# Substitutions in a nanobody designed against a bacterial BRCT domain-containing protein

The target is a bacterial BRCT domain-containing protein: MGEKIHYEMTGSPKEAGFNAKADLIKHLESFGYVKDDMSGEGYGVSPEKACDLLVTDSYDSKSSKMQKARKWGIRIVTYQDLLDELD

The starting nanobody, numbered sequentially like the target, is: QVQLVESGGGLVQAGGSLRLSCAASGRTSIINEIGWFRQAPGKERESVAAINWDYGRTHYADSVKGRFTISRDNSKNTVYLQMNSLKPEDTAVYYCAAARRPGELGISDFQYWGQGTQVTVSS

The predicted pose of the binder on its target:
Amino acid sequence: MGEKIHYEMTGSPKEAGFNAKADLIKHLESFGYVKDDMSGEGYGVSPEKACDLLVTDSYDSKSSKMQKARKWGIRIVTYQDLLDELD
Amino acid sequence: QVQLVESGGGLVQAGGSLRLSCAASGRTSIINEIGWFRQAPGKERESVAAINWDYGRTHYADSVKGRFTISRDNSKNTVYLQMNSLKPEDTAVYYCAAARRPGELGISDFQYWGQGTQVTVSS
Repeated sequence: MGEKIHYEMTGSPKEAGFNAKADLIKHLESFGYVKDDMSGEGYGVSPEKACDLLVTDSYDSKSSKMQKARKWGIRIVTYQDLLDELD
Repeated sequence: QVQLVESGGGLVQAGGSLRLSCAASGRTSIINEIGWFRQAPGKERESVAAINWDYGRTHYADSVKGRFTISRDNSKNTVYLQMNSLKPEDTAVYYCAAARRPGELGISDFQYWGQGTQVTVSS
């Protein structure tokens, strides 16, 4: 169970307490999370499967990343829900 | 760190029904698919059914289509396998498993496993 968890971000983590994405990225590294692009450059076999999850500021977001995640079947969670789970 | 615990196994006569439950805990935000697998004595572990966590897409092995139904409780981290019209050949240890990414059903795509629950179908 030592495998890294690969995630992408859309929207702002500000309401979850992080004014800069870089601070959140570093925070999540301590839990074994690695920031990757959904384009497939990072972890995965194909672009549609480059990430384990997409983290968003709202489940109602209409960003292109949200649309890709829904098309590709990638798990979607909010910043707050993820951080609450890790507490 | 995902924990999976199966329940609902037992002894049932042929033609009967059982409902298995798989309770997920820990970092459940990383679960993309939950599947049921089974292993009879002396046989390889085989896929039975799977469901996509967010989107509800299901898949079934041909041997159980029309008899088994996989479902997820939206308010809980629990997946169910309703098994109807049970046959002696359904006798096996049933395992719940979770995968981080969407994909085709296959044992190698599932990284997290429960300890199993015994289902015995008597003739």

All structures and effects on binding described here are computed, not measured.

## Asp54Tyr

Asp54Tyr is predicted to destabilize the complex. In the parent sequence, this CDR2 aspartate lies against the target's Arg75, forms a salt bridge with it and hydrogen-bonds to the backbone of Ile76. Tyrosine has no negative charge and is much bulkier, which probably explains why the variant has no reliable binding mode.

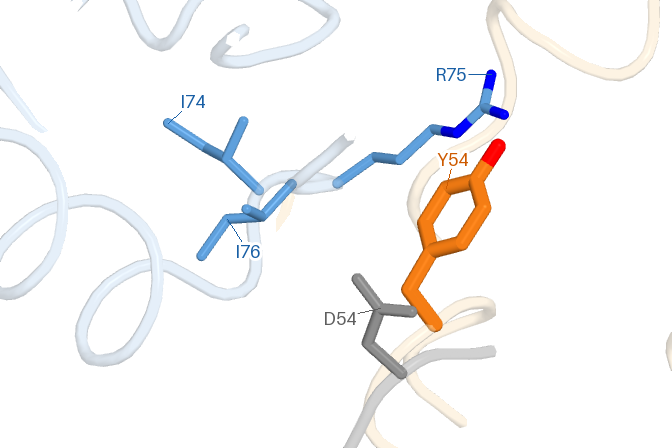
Asp54Tyr beside the target's Ile74, Arg75 and Ile76, with the old side chain gray, the new one orange and target residues blue. These views use one predicted model apiece and draw its polar contacts as dashes; only those that persist from model to model count as bonds in the text.

## Arg101Trp

Arg101Trp, in CDR3, is predicted to be harmful. The arginine rests against the target's Asp52, pairs with its charge and hydrogen-bonds to the backbone of Ala50. A rigid, neutral indole seems a poor match for that acidic spot, and the nanobody can no longer be placed with confidence.

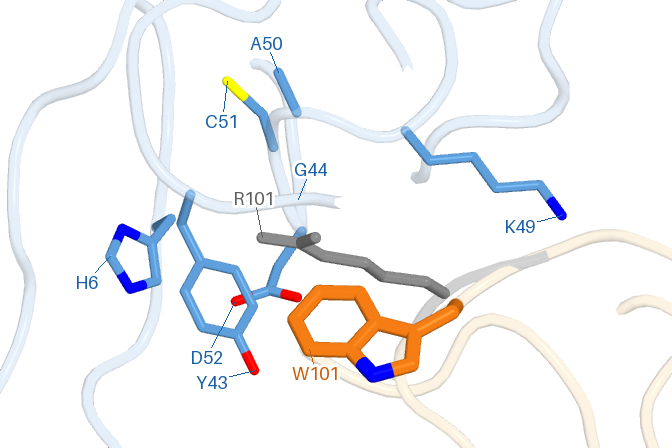
Arg101Trp laid onto the parent's pose, near the target's Ala50, Cys51 and Asp52.

## Arg27Phe/Arg101Gly

Together, Arg27Phe and Arg101Gly are predicted to destabilize the complex. Arg27, in CDR1, hydrogen-bonds to the backbone of the target's Phe31 and leans on Leu86. Phenylalanine cannot supply that hydrogen bond, while glycine at 101 has no side chain to offer Asp52. Either loss could account for the uncertain docking.

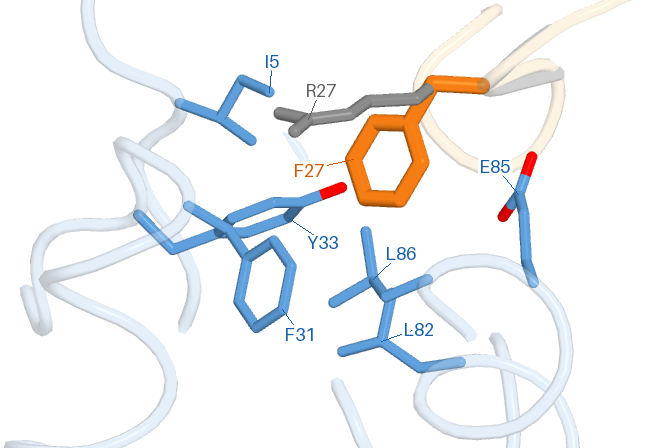
Arg27Phe laid onto the parent's pose, near the target's Phe31, Tyr33 and Leu86.

## Ser29Phe

The prediction for Ser29Phe is a less stable complex. This CDR1 serine hydrogen-bonds to the target's helix residue Glu85 through both its backbone and its hydroxyl. Phenylalanine removes the hydroxyl and may crowd the close backbone approach, though no dependable structure emerges to confirm this.

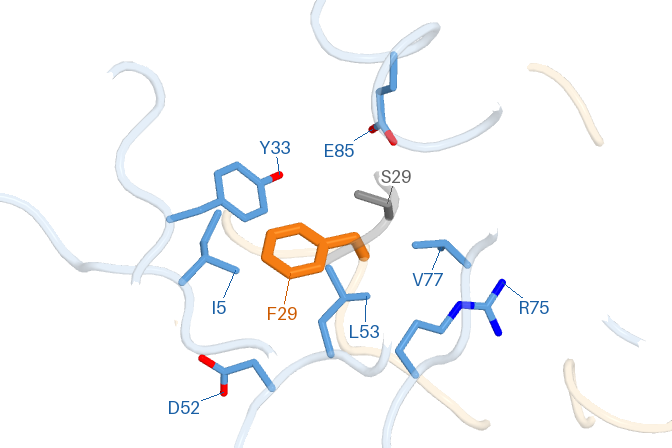
Ser29Phe among the target's Tyr33, Arg75, Val77 and Glu85.

## Arg100His/Arg101Met

Arg100His/Arg101Met is predicted to be harmful. Arg100 forms salt bridges with the target's Glu3 and Asp52 and hydrogen-bonds to the backbone of Lys4, while Arg101 also pairs with Asp52. Histidine is shorter and mostly neutral, and methionine is uncharged, so CDR3 plausibly loses its electrostatic grip. The binding mode becomes uncertain, and the blame cannot be divided.

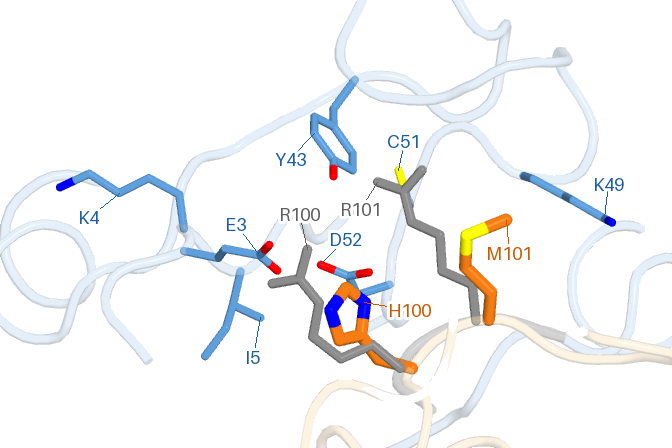
Arg100His/Arg101Met laid onto the parent's pose, near the target's Glu3, Lys4 and Asp52.

## Arg27Leu

On its own, Arg27Leu is predicted to destabilize the complex. Leucine might seem a natural partner for the target's Leu86, but it cannot replace arginine's hydrogen bond to the Phe31 backbone. No convincing pose results, suggesting that a hydrophobic side chain alone is not enough here.

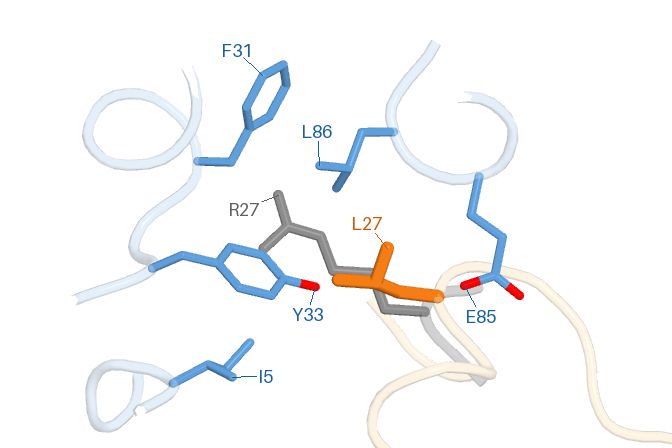
Arg27Leu near the target's Ile5, Phe31 and Leu86.

## Asn32Gln

Lengthening a CDR1 side chain with Asn32Gln is predicted to be harmful. Asn32 hydrogen-bonds to the backbone of Gly73 in a target loop. Glutamine keeps the amide but adds a methylene, and the nanobody's placement becomes unreliable. A backbone partner has little freedom to adjust, so exact reach probably matters.

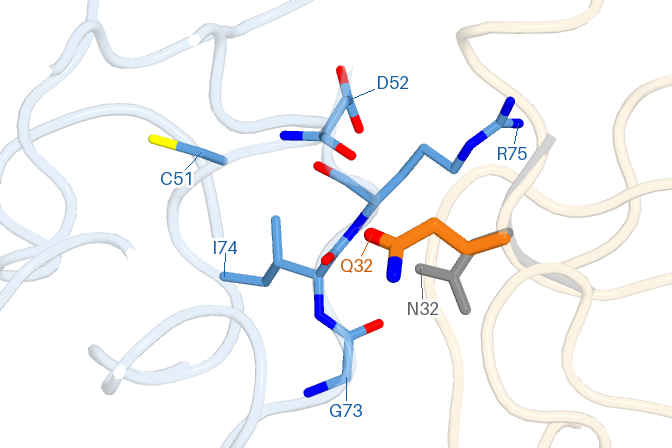
Asn32Gln laid onto the parent's pose, near the target's Gly73, Ile74 and Arg75.

## Asp54Tyr/Tyr55Phe

Combining Asp54Tyr with Tyr55Phe is predicted to destabilize the complex, leaving no well-defined pose. Tyr55, in CDR2, hydrogen-bonds to the backbone of the target's Ala69 and Ile74 and lies against Arg70 and Gly73. Phenylalanine keeps the ring but lacks the hydroxyl for those bonds. Since Asp54Tyr is already unfavorable alone, the cost of losing that hydroxyl remains unknown.

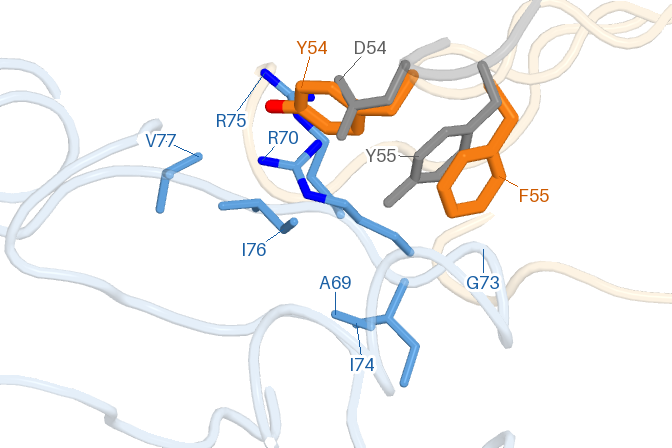
Asp54Tyr/Tyr55Phe laid onto the parent's pose, near the target's Ala69, Arg70, Ile74 and Arg75.

## Arg27Lys/Asp54Thr

Arg27Lys/Asp54Thr is predicted to be harmful. Lysine retains the positive charge at 27, but its shorter side chain may not reach the target's Phe31 backbone as arginine does. Threonine at 54 is small and polar, yet cannot form a salt bridge with Arg75. The variant does not dock reliably, and either substitution could be responsible.

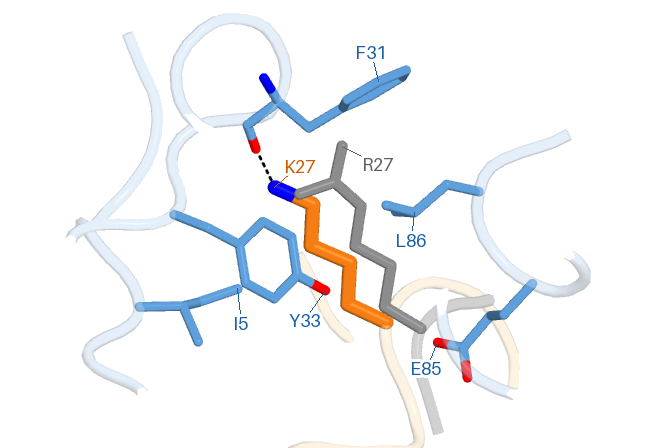
Arg27Lys near the target's Phe31, Glu85 and Leu86.

## Arg101Ser

With Arg101Ser, the complex is predicted to be less stable. Serine lacks both the charge to pair with the target's Asp52 and, most likely, the length to reach Ala50. Small serine and large tryptophan each leave the binding mode unresolved, which points to the loss of arginine's interactions as the shared problem.

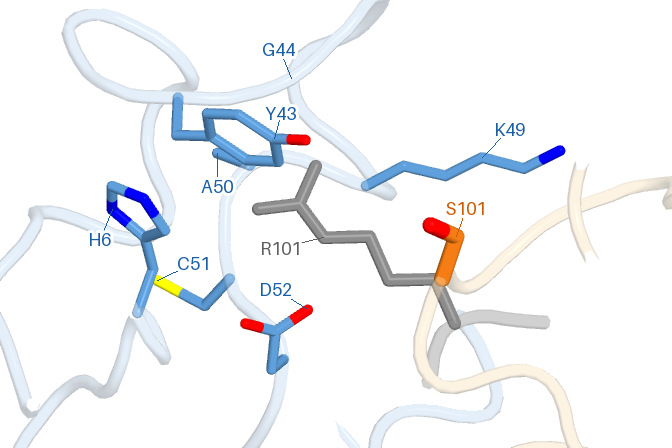
Arg101Ser laid onto the parent's pose, near the target's Lys49, Ala50 and Asp52.

## Arg101Lys/Tyr112Thr

The CDR3 pair Arg101Lys/Tyr112Thr is predicted to destabilize the complex. Lysine could still attract the target's Asp52, but it lacks the broad guanidinium group that lets arginine bond in several directions. Tyr112 has no consistent target contact, although it might support the loop. With both changed and no trustworthy pose, lysine cannot be judged by itself.

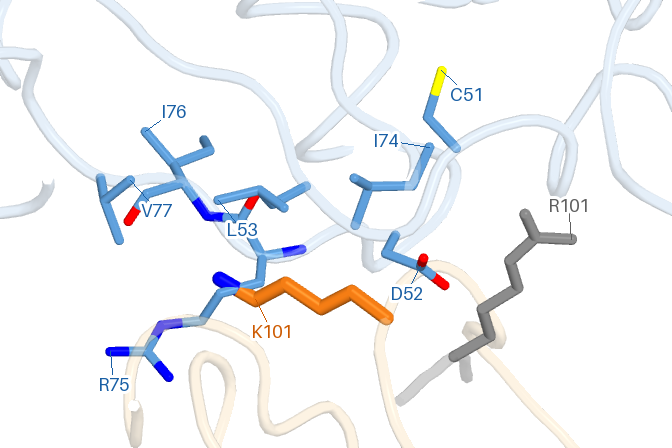
Arg101Lys laid onto the parent's pose, near the target's Cys51, Asp52 and Leu53.

## Ile30Phe

Ile30Phe is predicted to be harmful. This CDR1 isoleucine makes a hydrophobic contact with Ile5 on a target strand. Phenylalanine is also hydrophobic, but it is larger and flat, and the variant finds no convincing fit. Shape therefore seems to matter along with hydrophobicity.

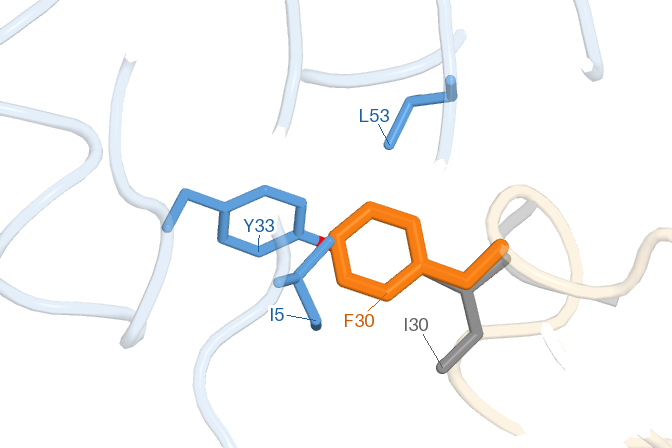
Ile30Phe laid onto the parent's pose, near the target's Ile5, Tyr33 and Leu53.

## Thr28Lys

Thr28Lys is predicted to stabilize the complex greatly, and this variant becomes the parent sequence. Thr28, in CDR1, uses its backbone to hydrogen-bond to the target's Arg75 and Glu85. Lys28 keeps the bond to Glu85, while the neighboring Ser29 backbone now bonds to Arg75.

Because position 28 binds through its main chain, its side chain may be freer to change. A positive charge near Glu85 could be favorable, but no salt bridge appears, and the contacts do not explain the size of the gain.

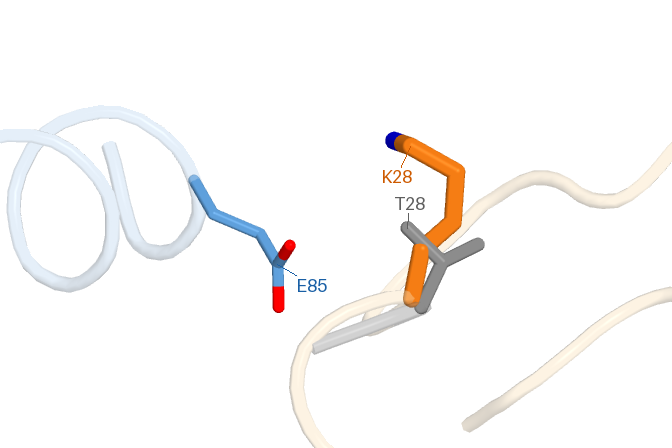
Thr28Lys beside the target's Glu85.

## Pro102Asn/Glu104Asp

Against the new parent sequence, Pro102Asn/Glu104Asp is predicted to be very harmful. In CDR3, Pro102 sits against the target's Gly73. Asparagine keeps that contact and adds a backbone-to-backbone hydrogen bond, while position 104 has no regular target contact in either form.

However, the nanobody shifts. Ser29 gains a hydrogen bond to the target's Tyr33 and Asn32 meets Arg75, but Arg27 leaves Leu86, and the Lys28 and Ser29 backbones let go of Glu85. The new contacts apparently do not make up for this loosening of CDR1.

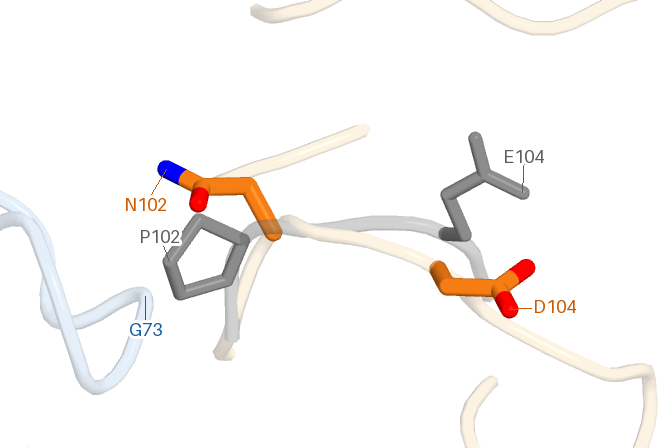
Pro102Asn/Glu104Asp with the target's Gly73, the old binder laid onto the new pose.

## Ser29Arg

Ser29Arg is predicted to destabilize the complex severely. Ser29 holds the target's Arg75 and Glu85 through its backbone, and Glu85 through its hydroxyl as well. Arginine could in principle pair with Glu85, yet no credible pose is found. Taken with Ser29Phe, this suggests that the site has little room for a large side chain.

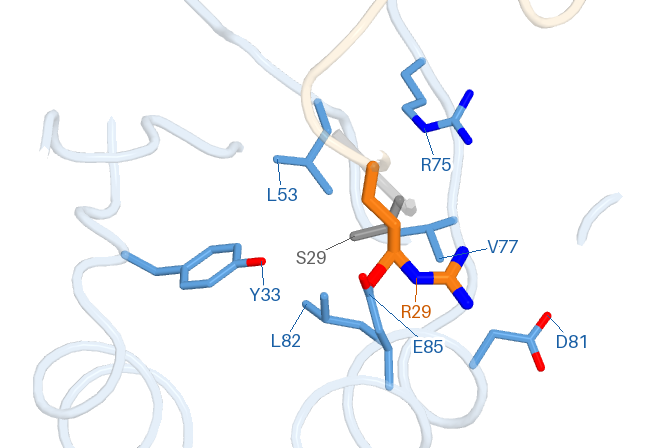
Ser29Arg among the target's Tyr33, Arg75, Asp81 and Glu85.

## Ala99Ser/Pro102Asn

A large loss of stability is predicted for Ala99Ser/Pro102Asn. Position 99, in CDR3, makes no lasting target contact before or after. Asn102 again adds a backbone hydrogen bond to the target's Gly73, and again the pose moves. Arg27 trades Leu86 for Ile5, Asn32 meets Arg75, and Tyr112 hydrogen-bonds to Glu3. Meanwhile, Asp54 loses its close packing with Arg75 and its bond to the Ile76 backbone.

Both shifted variants share Pro102Asn, hinting that proline's rigidity holds CDR3 in shape, although that substitution is never tested alone.

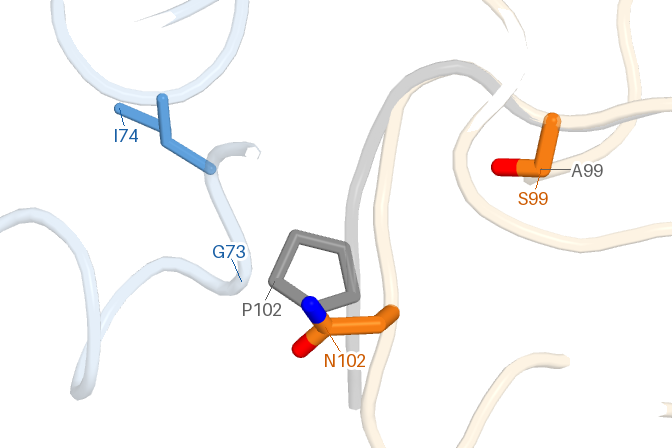
Ala99Ser/Pro102Asn with the target's Gly73 and Ile74, the old binder laid onto the new pose.

## Arg27Met/Glu104Ile

Arg27Met/Glu104Ile is predicted to be strongly harmful, with no dependable binding mode. Methionine could mimic arginine's aliphatic stem against the target's Leu86, but not its hydrogen bond to the Phe31 backbone. That would fit the Arg27Leu result. Glu104 has no persistent target contact, though an indirect effect of isoleucine on CDR3 cannot be excluded.

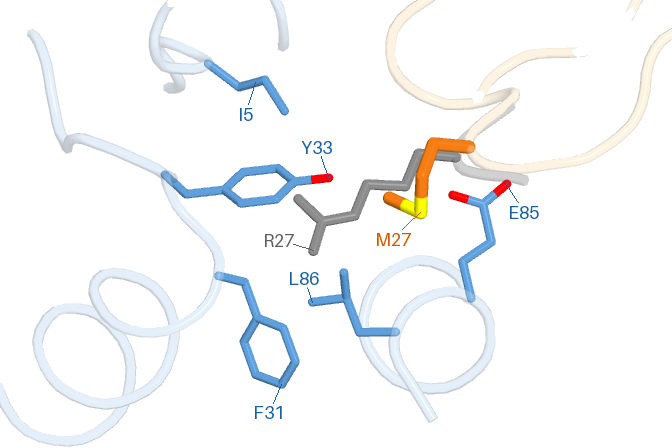
Arg27Met near the target's Phe31, Tyr33 and Leu86.

## Arg27Glu/Arg57Ile

Arg27Glu/Arg57Ile is predicted to destabilize the complex sharply. Glutamate cannot donate a hydrogen bond to the target's Phe31 backbone, and it brings negative charge near Glu85. Arg57, in CDR2, only grazes Gly73. Position 27 is thus the likelier cause of the uncertain placement, but the two effects are not separated.

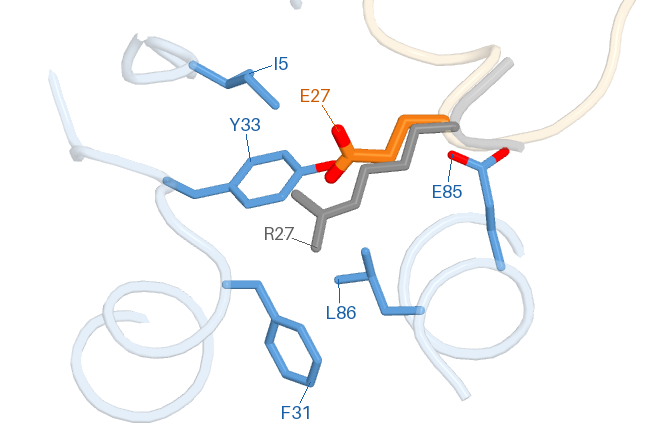
Arg27Glu laid onto the parent's pose, near the target's Phe31, Glu85 and Leu86.

## Glu33Thr/Leu105Phe

Glu33Thr/Leu105Phe is predicted to be helpful, and both substitutions are carried forward. Neither position 33 in CDR1 nor 105 in CDR3 holds a steady contact with the target, before or after. Elsewhere, Arg101 regains its hydrogen bond to the target's Ala50 backbone, present in the starting design but absent from the Thr28Lys parent. The pair may subtly reposition CDR3, but the contacts do not show how, and neither substitution can take the credit alone.

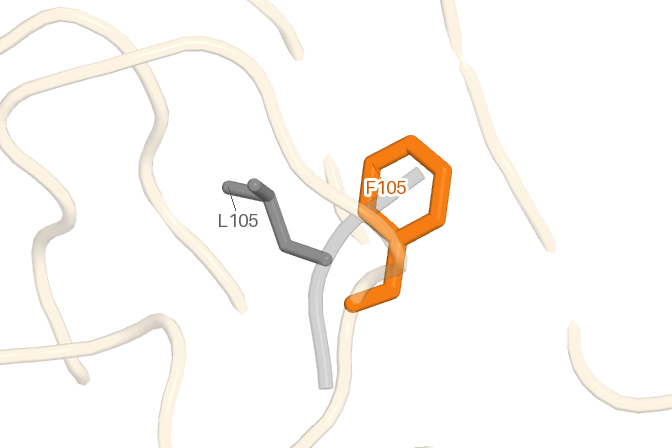
Leu105Phe, with no target residue close enough to be drawn.

## The resulting design and what the target wants

The best design carries Thr28Lys/Glu33Thr/Leu105Phe. It is predicted to form a far more stable complex than the starting nanobody, with moderate confidence in the modelled interface.

Its sequence is: QVQLVESGGGLVQAGGSLRLSCAASGRKSIINTIGWFRQAPGKERESVAAINWDYGRTHYADSVKGRFTISRDNSKNTVYLQMNSLKPEDTAVYYCAAARRPGEFGISDFQYWGQGTQVTVSS

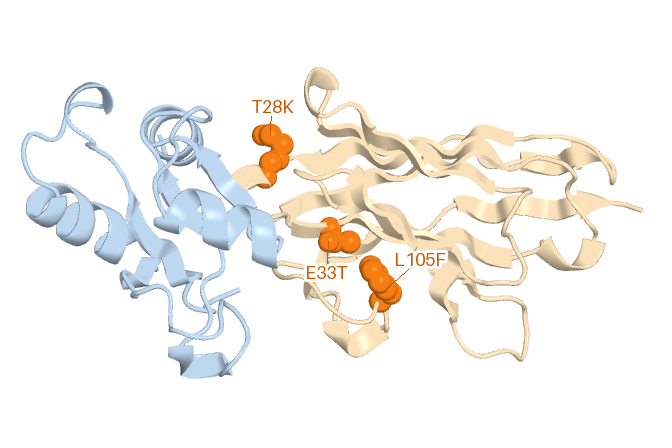
The whole final complex, with the target pale blue, the nanobody pale orange and the side chains that differ from the start as orange spheres.

In CDR1, the predictions favor a backbone held close to the target's Arg75 and Glu85, through binder positions 28, 29 and 31. Lysine is preferred to threonine at 28, and small, polar serine to bulkier residues at 29. Arg27 supplies both a donor for the target's Phe31 backbone and packing against Leu86. Ile30 offers a compact hydrophobic partner for Ile5, and Asn32 a short amide for Gly73.

In CDR2, they favor a short acidic side chain at 54 facing the target's Arg75, which Trp53 also contacts. Tyr55 bonds to the backbone of Ala69 and Ile74, though its importance is not isolated. In CDR3, they favor arginines at 100 and 101 facing the target's Asp52, and probably proline at 102 against Gly73.

The predictions argue against removing these charge pairs, enlarging the side chains at 29, 30 or 32, or accepting a new hydrogen bond at the cost of the overall pose. The favored changes instead fall where the side chain has no steady target contact, and they leave the existing polar network largely intact.